Client: What is the target?

Consultant: It is an FkbM family methyltransferase from Helicobacter, possibly just one domain of it. The starting binder, a 68-residue minibinder, pairs its third strand with a target strand and rests its helix against nearby helices. All structures and binding outcomes here are predicted, and none is measured.

Client: Here are the sequences.

Target: MKFFAQFIYQQILNANSKIFVYFLLKLRKILLKFINPIITLNYRGFKLDMPLSHTIFYYQKLYPNYDMQLHKIASYIKHKLNYFNMIDVGANIGDTAVFTNVEGEYLLIEGEASYNNLIAKNISYQYPNSQIFLASNGGGWI

Starting binder: MIIEASVKTKAGTIYLLLVPKGKGKPDPKDKSLYRAVLVIVRPPDPHYDDDDDEKKEKLLKQIKKNDD

Here is the predicted structure of the unmutated complex.
Amino acid sequence: MKFFAQFIYQQILNANSKIFVYFLLKLRKILLKFINPIITLNYRGFKLDMPLSHTIFYYQKLYPNYDMQLHKIASYIKHKLNYFNMIDVGANIGDTAVFTNVEGEYLLIEGEASYNNLIAKNISYQYPNSQIFLASNGGGWI
Amino acid sequence: MIIEASVKTKAGTIYLLLVPKGKGKPDPKDKSLYRAVLVIVRPPDPHYDDDDDEKKEKLLKQIKKNDD
């Protein structure tokens, strides 16, 4: 079921047909009634783990330029300063830091403790050699 | 600490902060004594992260319209 869920979500992200996406979203909703696995996706060239219930496809449609704008700002700063430091408050699954796609020092703050392992995994995909620091609300310090 | 710039976006607020490298409060005119930090604050809005069927249906309608 995990691989079927993963395939469905990946098609939601990749498909160009609005009717097909609509059908896939209905399938996702039905599947969620029974299971909510952690899936691994390719999102615009970035590898991300998330639960099937996560709604990044919604953000993709509402804010289509978010990752490009963020990368441009971070790249400019890095070019001017030769270092890059970022704090991401409300980091969710760590996607903002991943989309930044600039080597640097990151502090990710997320109040939802169940996302801590996802953040760590997603950061390790994108920045295997960078120093990334996670702070969690509710007593789970890293 | 100095807020050098800020911008509000649809996905949150972005700040460029100048943070003192050392203890105390360095001369704000000498920015070499500060480290620049980009801070992104996403709203912790339950409605924004909500799996509300109305938001999902609105998104689906936008997908259909944009396929024209």

Each variant is compared with its parent, the best design so far. What does Y48V do in the binder?

Consultant: Predicted affinity is essentially unchanged. This loop tyrosine packs against target Y59, while valine reaches T55 instead. The aromatic ring seems dispensable in this pose, and the starting design remains the parent.

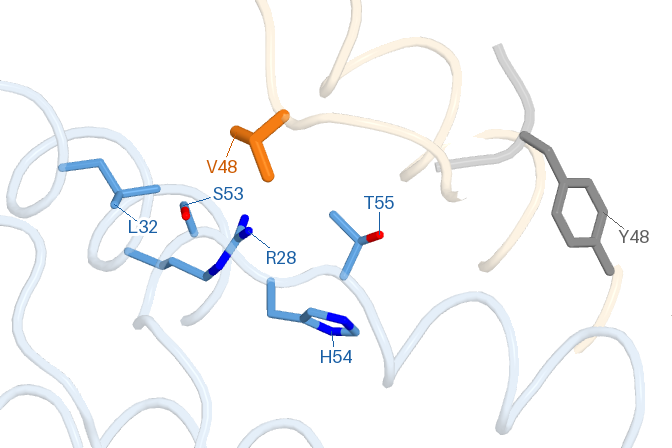
Binder Y48V near target R28, L32 and T55, with the old side chain gray, the new one orange and target residues blue. These views use one predicted model apiece and draw its polar contacts as dashes; the text follows the consensus of the predictions, so the two can differ.

Client: What about K10E+V37L+L38Q?

Consultant: That gives a large predicted loss, with no reliable pose. In the parent, K10 contacts target Y63, V37 lies against N85 and I87, and L38 nestles among I73, I77, F84 and M86. A polar amide in that greasy pocket is a plausible cause, but the three substitutions cannot be separated.

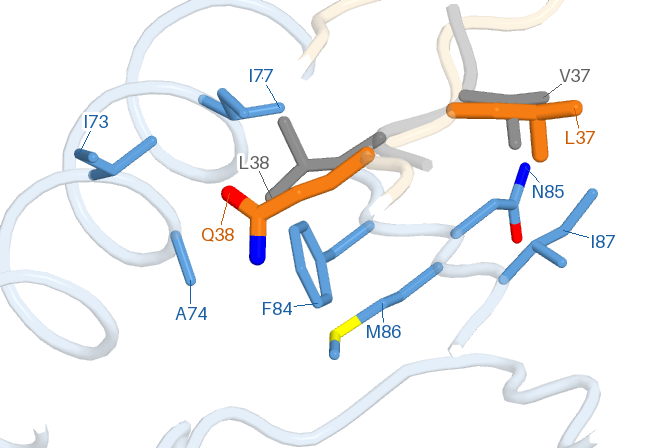
Binder L38Q and V37L with target I73, I77, F84, N85, M86 and I87.

Client: And L59R?

Consultant: Predicted affinity holds level. The leucine, in the binder's helix, packs against target Y58 and K61, whereas arginine only grazes Y58. That packing apparently matters little, or small new contacts elsewhere make up for it.

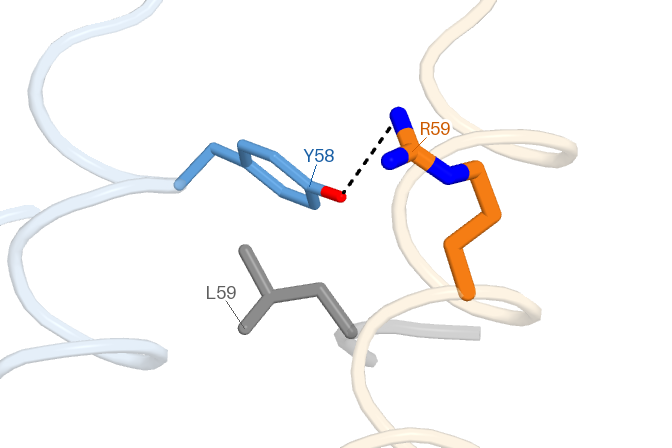
Binder L59R beside target Y58.

Client: How does A11Y fare?

Consultant: It is expected to bind about as well as the parent. The larger loop residue keeps target Y66 and adds Y63, but binder L38 loses I73 and binder I40 loses T96. These changes may cancel.

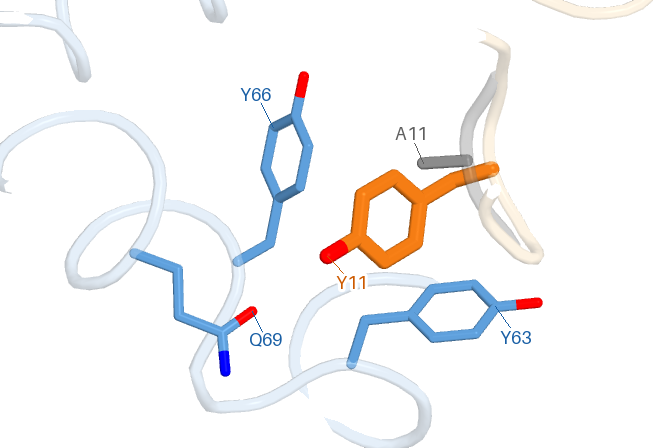
Binder A11Y with target Y63, Y66 and Q69.

Client: What happens with L38K+V41I+I63V?

Consultant: Predicted affinity decreases sharply, and the model finds no convincing pose. V41I and I63V are conservative changes to residues touching target V89 and K18, while L38K brings a charge to the hydrophobic pocket. Both variants that make position 38 polar collapse, which points to it without isolating it.

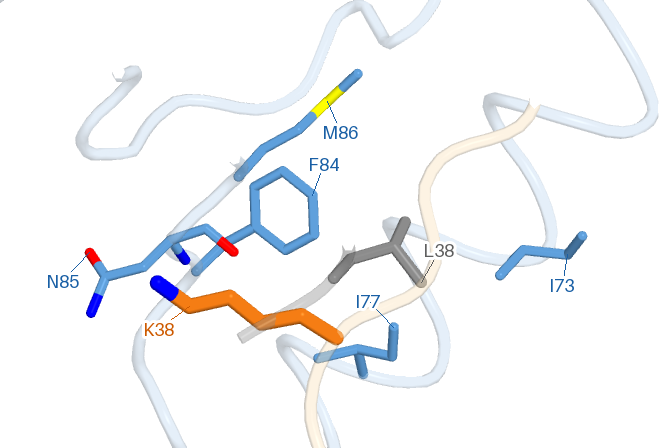
Binder L38K with target I73, I77, F84, N85 and M86.

Client: What does R42Q do?

Consultant: Predicted affinity increases, so this becomes the parent. At the end of the pairing strand, arginine forms a salt bridge with target D95. Glutamine gives that up, keeps the hydrogen bonds to T96 and the V89 backbone, and adds others to D88 and the G90 backbone. A shorter amide that both donates and accepts hydrogen bonds may fit better here. Binder D51 also gains a salt bridge with target K29.

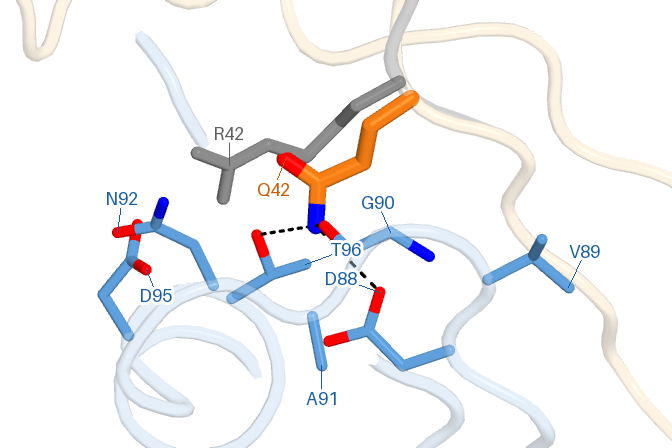
Binder R42Q with target D88, V89, G90, D95 and T96.

Client: And K55I?

Consultant: There is no appreciable predicted change. The helix lysine has no lasting contact, and isoleucine packs against target Y58, Y59 and L62. However, the salt bridge from binder D51 disappears and binder K56 approaches the similarly charged target R28, possibly offsetting that packing.

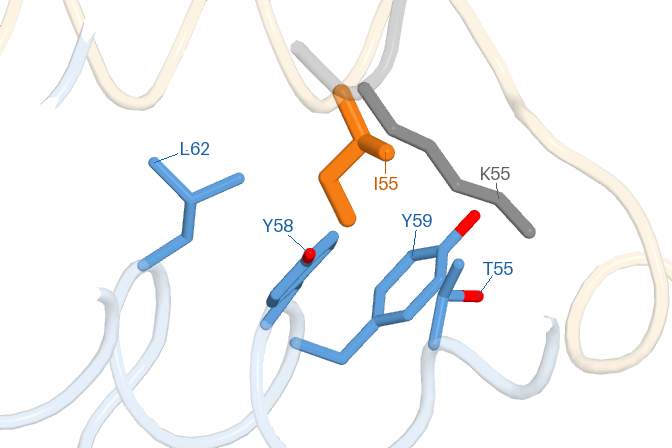
Binder K55I with target T55, Y58, Y59 and L62.

Client: What about T9Q?

Consultant: It is expected to be a weaker binder. Threonine, in the first strand, has no consistent target contact, while glutamine touches and hydrogen-bonds to target D67. The salt bridge from binder D51 is lost, though that also happens with K55I at no net predicted cost. The contacts leave this result unexplained.

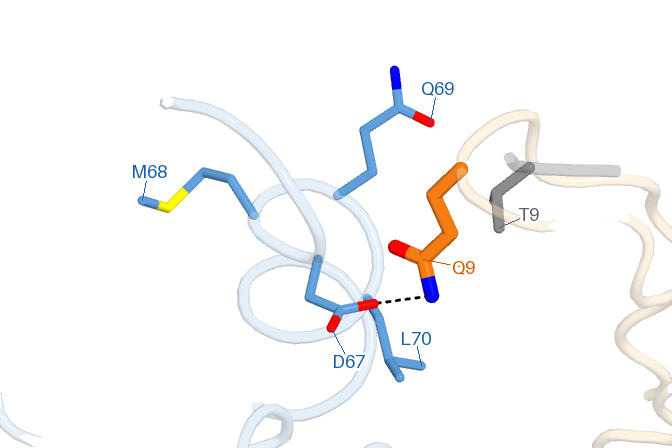
Binder T9Q with target D67, M68, Q69 and L70.

Client: How does K10L+V37T+L59F compare?

Consultant: It brings a predicted loss. L10 packs on target Y63, T37 adds M86 to its neighbours N85 and I87, and F59 adds V21 and F57. More contact is evidently not enough. A hydroxyl beside the hydrophobic I87 could be costly, but no single substitution can be blamed.

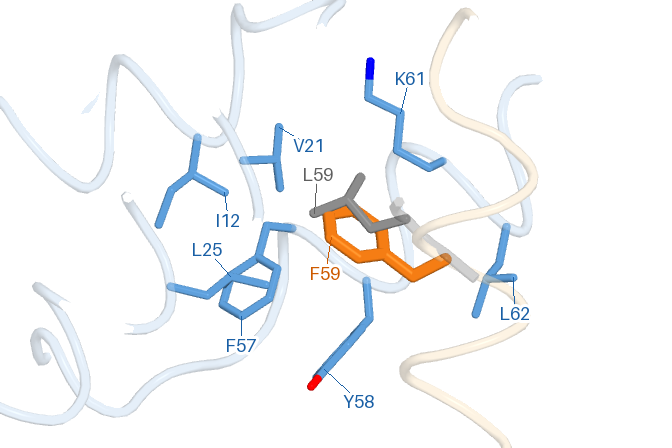
Binder L59F with target V21, F57, Y58 and K61.

Client: And V37A alone?

Consultant: Predicted affinity decreases. Alanine still touches target N85 but no longer reaches I87, and binder D51 loses its salt bridge. Valine's branched side chain favours a strand and covers I87, and both properties probably help.

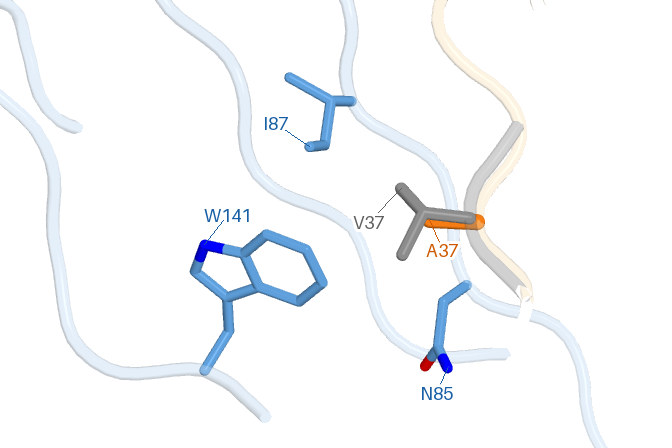
Binder V37A with target N85, I87 and W141.

Client: What about A36I+V37A+K55N?

Consultant: The result is a predicted loss. I36 keeps its backbone hydrogen bond to target Y83 and adds packing on L81, while N55 just brushes Y58. A37 loses I87 and scarcely meets N85. Since V37A alone lowers predicted affinity, it is the likeliest cause.

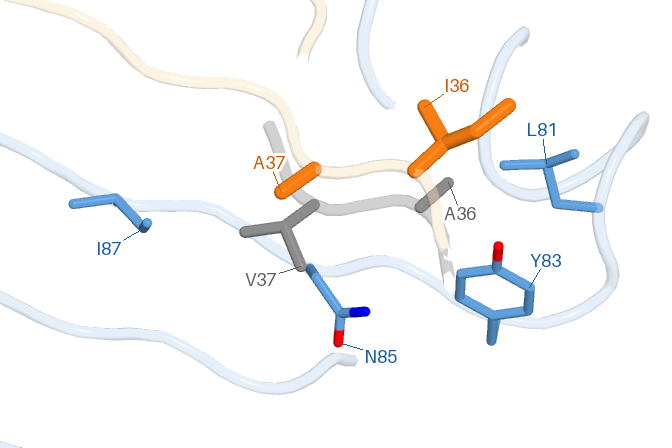
Binder A36I and V37A with target L81, Y83, N85 and I87.

Client: And V39Y+L59I+K64L?

Consultant: This variant is expected to bind more weakly. Y39 reaches target V89 as well as I87, but I59 loses Y58 and K61, and position 64 stays out of contact. The pose moves, separating binder L38 from target I77 and binder V41 from V89. The bulky tyrosine may disturb the strand, though it is not tried alone.

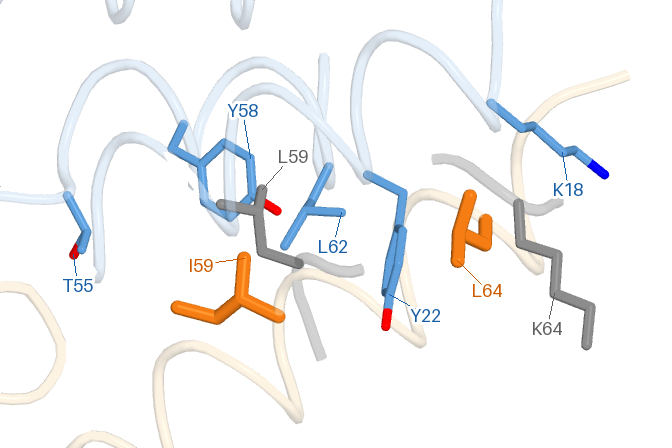
Binder L59I and K64L with target K18, Y22, T55, Y58 and L62.

Client: What does D67L do?

Consultant: It gives a large predicted gain and becomes the parent, keeping R42Q. Near the end of the binder's helix, aspartate only skims target N16. With leucine the pose shifts, placing this residue lightly against Y76, I77, K80 and L81, while binder Y48 gains contacts with target Y59 and Y63. Leucine's own contacts are faint, so the benefit probably comes from the new arrangement: replacing a charge may let the helix settle on this largely hydrophobic face.

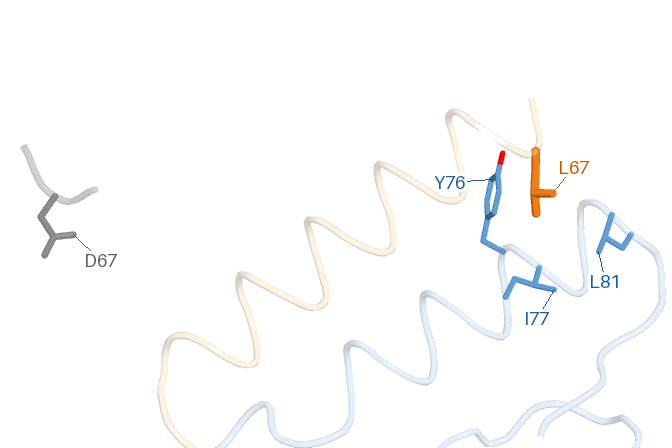
Binder D67L with target Y76, I77 and L81.

Client: How about K56Q?

Consultant: Predicted affinity decreases. In the shifted pose, either side chain packs against target Q69, but the neighbouring binder E57 loses its salt bridge with target K72. That may contribute, though the direct contact offers no explanation.

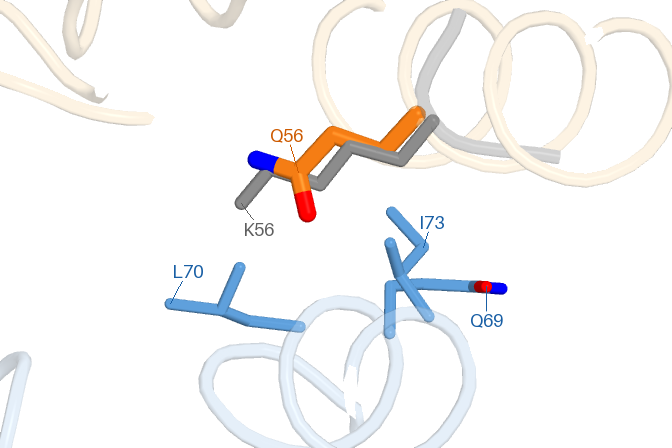
Binder K56Q with target Q69, L70 and I73.

Client: And A36I alone?

Consultant: Predicted affinity stays about the same, so the parent stands. Isoleucine adds target L81 and preserves the backbone bond to Y83, and binder R35 gains polar contacts with N85 and E105. The position has room for a larger side chain, with no clear benefit.

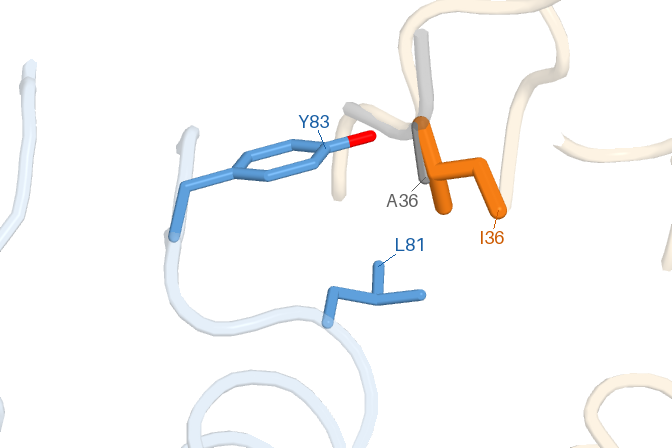
Binder A36I with target L81 and Y83.

Client: What about A11S+A36I+D53N?

Consultant: This is expected to be a stronger binder, and all three substitutions enter the parent. Position 11 has no stable contact before or after, and I36 again meets target L81. In the helix, D53 lightly touches target N65 and Q69, whereas N53 packs against Q69. Binder I40 also trades target L70 for D88 and T96. A36I alone makes little difference, so the other substitutions or the combination probably matter. Removing a negative charge near target D67 is one possibility.

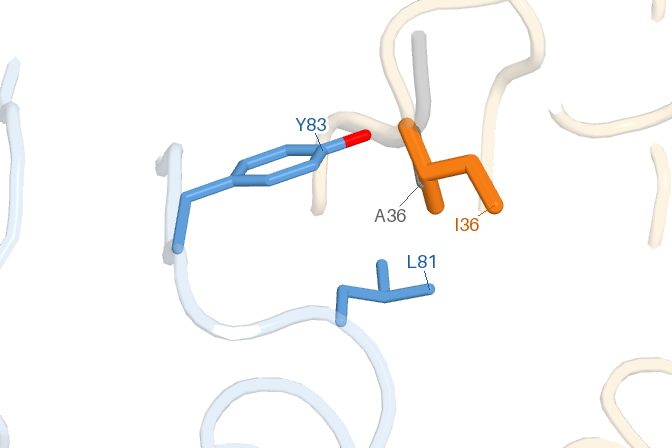
Binder A36I with target L81 and Y83.

Client: And K56Q on this parent?

Consultant: It gives a predicted loss here too, although both residues pack against target Q69. This parent already lacks the salt bridge from binder E57, so losing it cannot explain both results. Lysine's charge or length may matter, but the contacts do not show how.

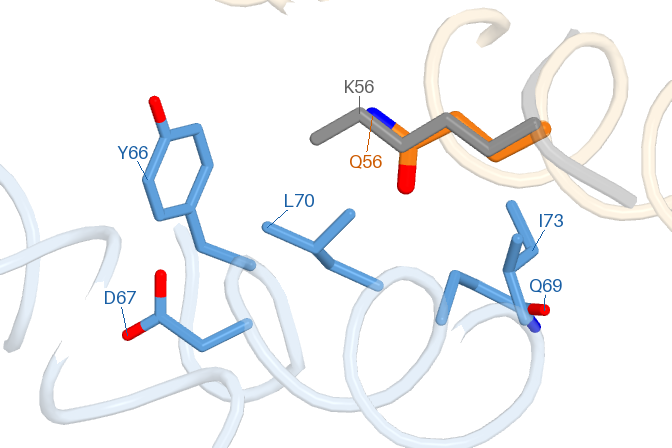
Binder K56Q with target Y66, D67, Q69, L70 and I73.

Client: Which design is best overall?

Consultant: It is A11S+A36I+R42Q+D53N+D67L, with a confidently modelled interface and a large predicted gain over the start.

Final binder: MIIEASVKTKSGTIYLLLVPKGKGKPDPKDKSLYRIVLVIVQPPDPHYDDDDNEKKEKLLKQIKKNLD

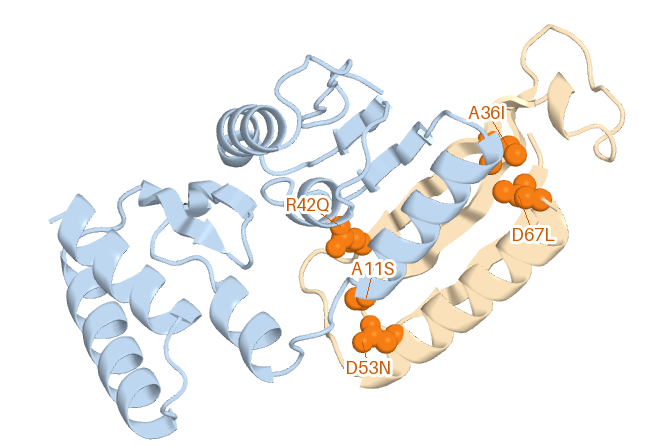
The final complex, with the target pale blue, the binder pale orange and the side chains that differ from the start as orange spheres.

Client: What does this target want from a binder?

Consultant: The predictions favor a strand that pairs with target N85, I87 and V89, carrying hydrophobic side chains at binder positions 37 to 41. Valine suits position 37, over target I87, and leucine suits 38, against I73 and F84. At 42 they prefer glutamine to arginine, for hydrogen bonds to target D88 and T96.

They also favor a helix with a hydrophobic face, made of binder L59, L60, I63 and L67, lying on target I73, Y76 and I77. Leucine in place of aspartate at 67 gives the largest predicted gain. Binder K56 is worth keeping beside target Q69, and N53 may help there. In the final pose, binder Y48 rests on target Y63 and Y66, and binder D68 pairs with target K80.

They argue against alanine at binder position 37, glutamine at 9 or 56 and, less certainly, polar or charged residues at 38. Extra contacts alone often leave predicted affinity flat or lower.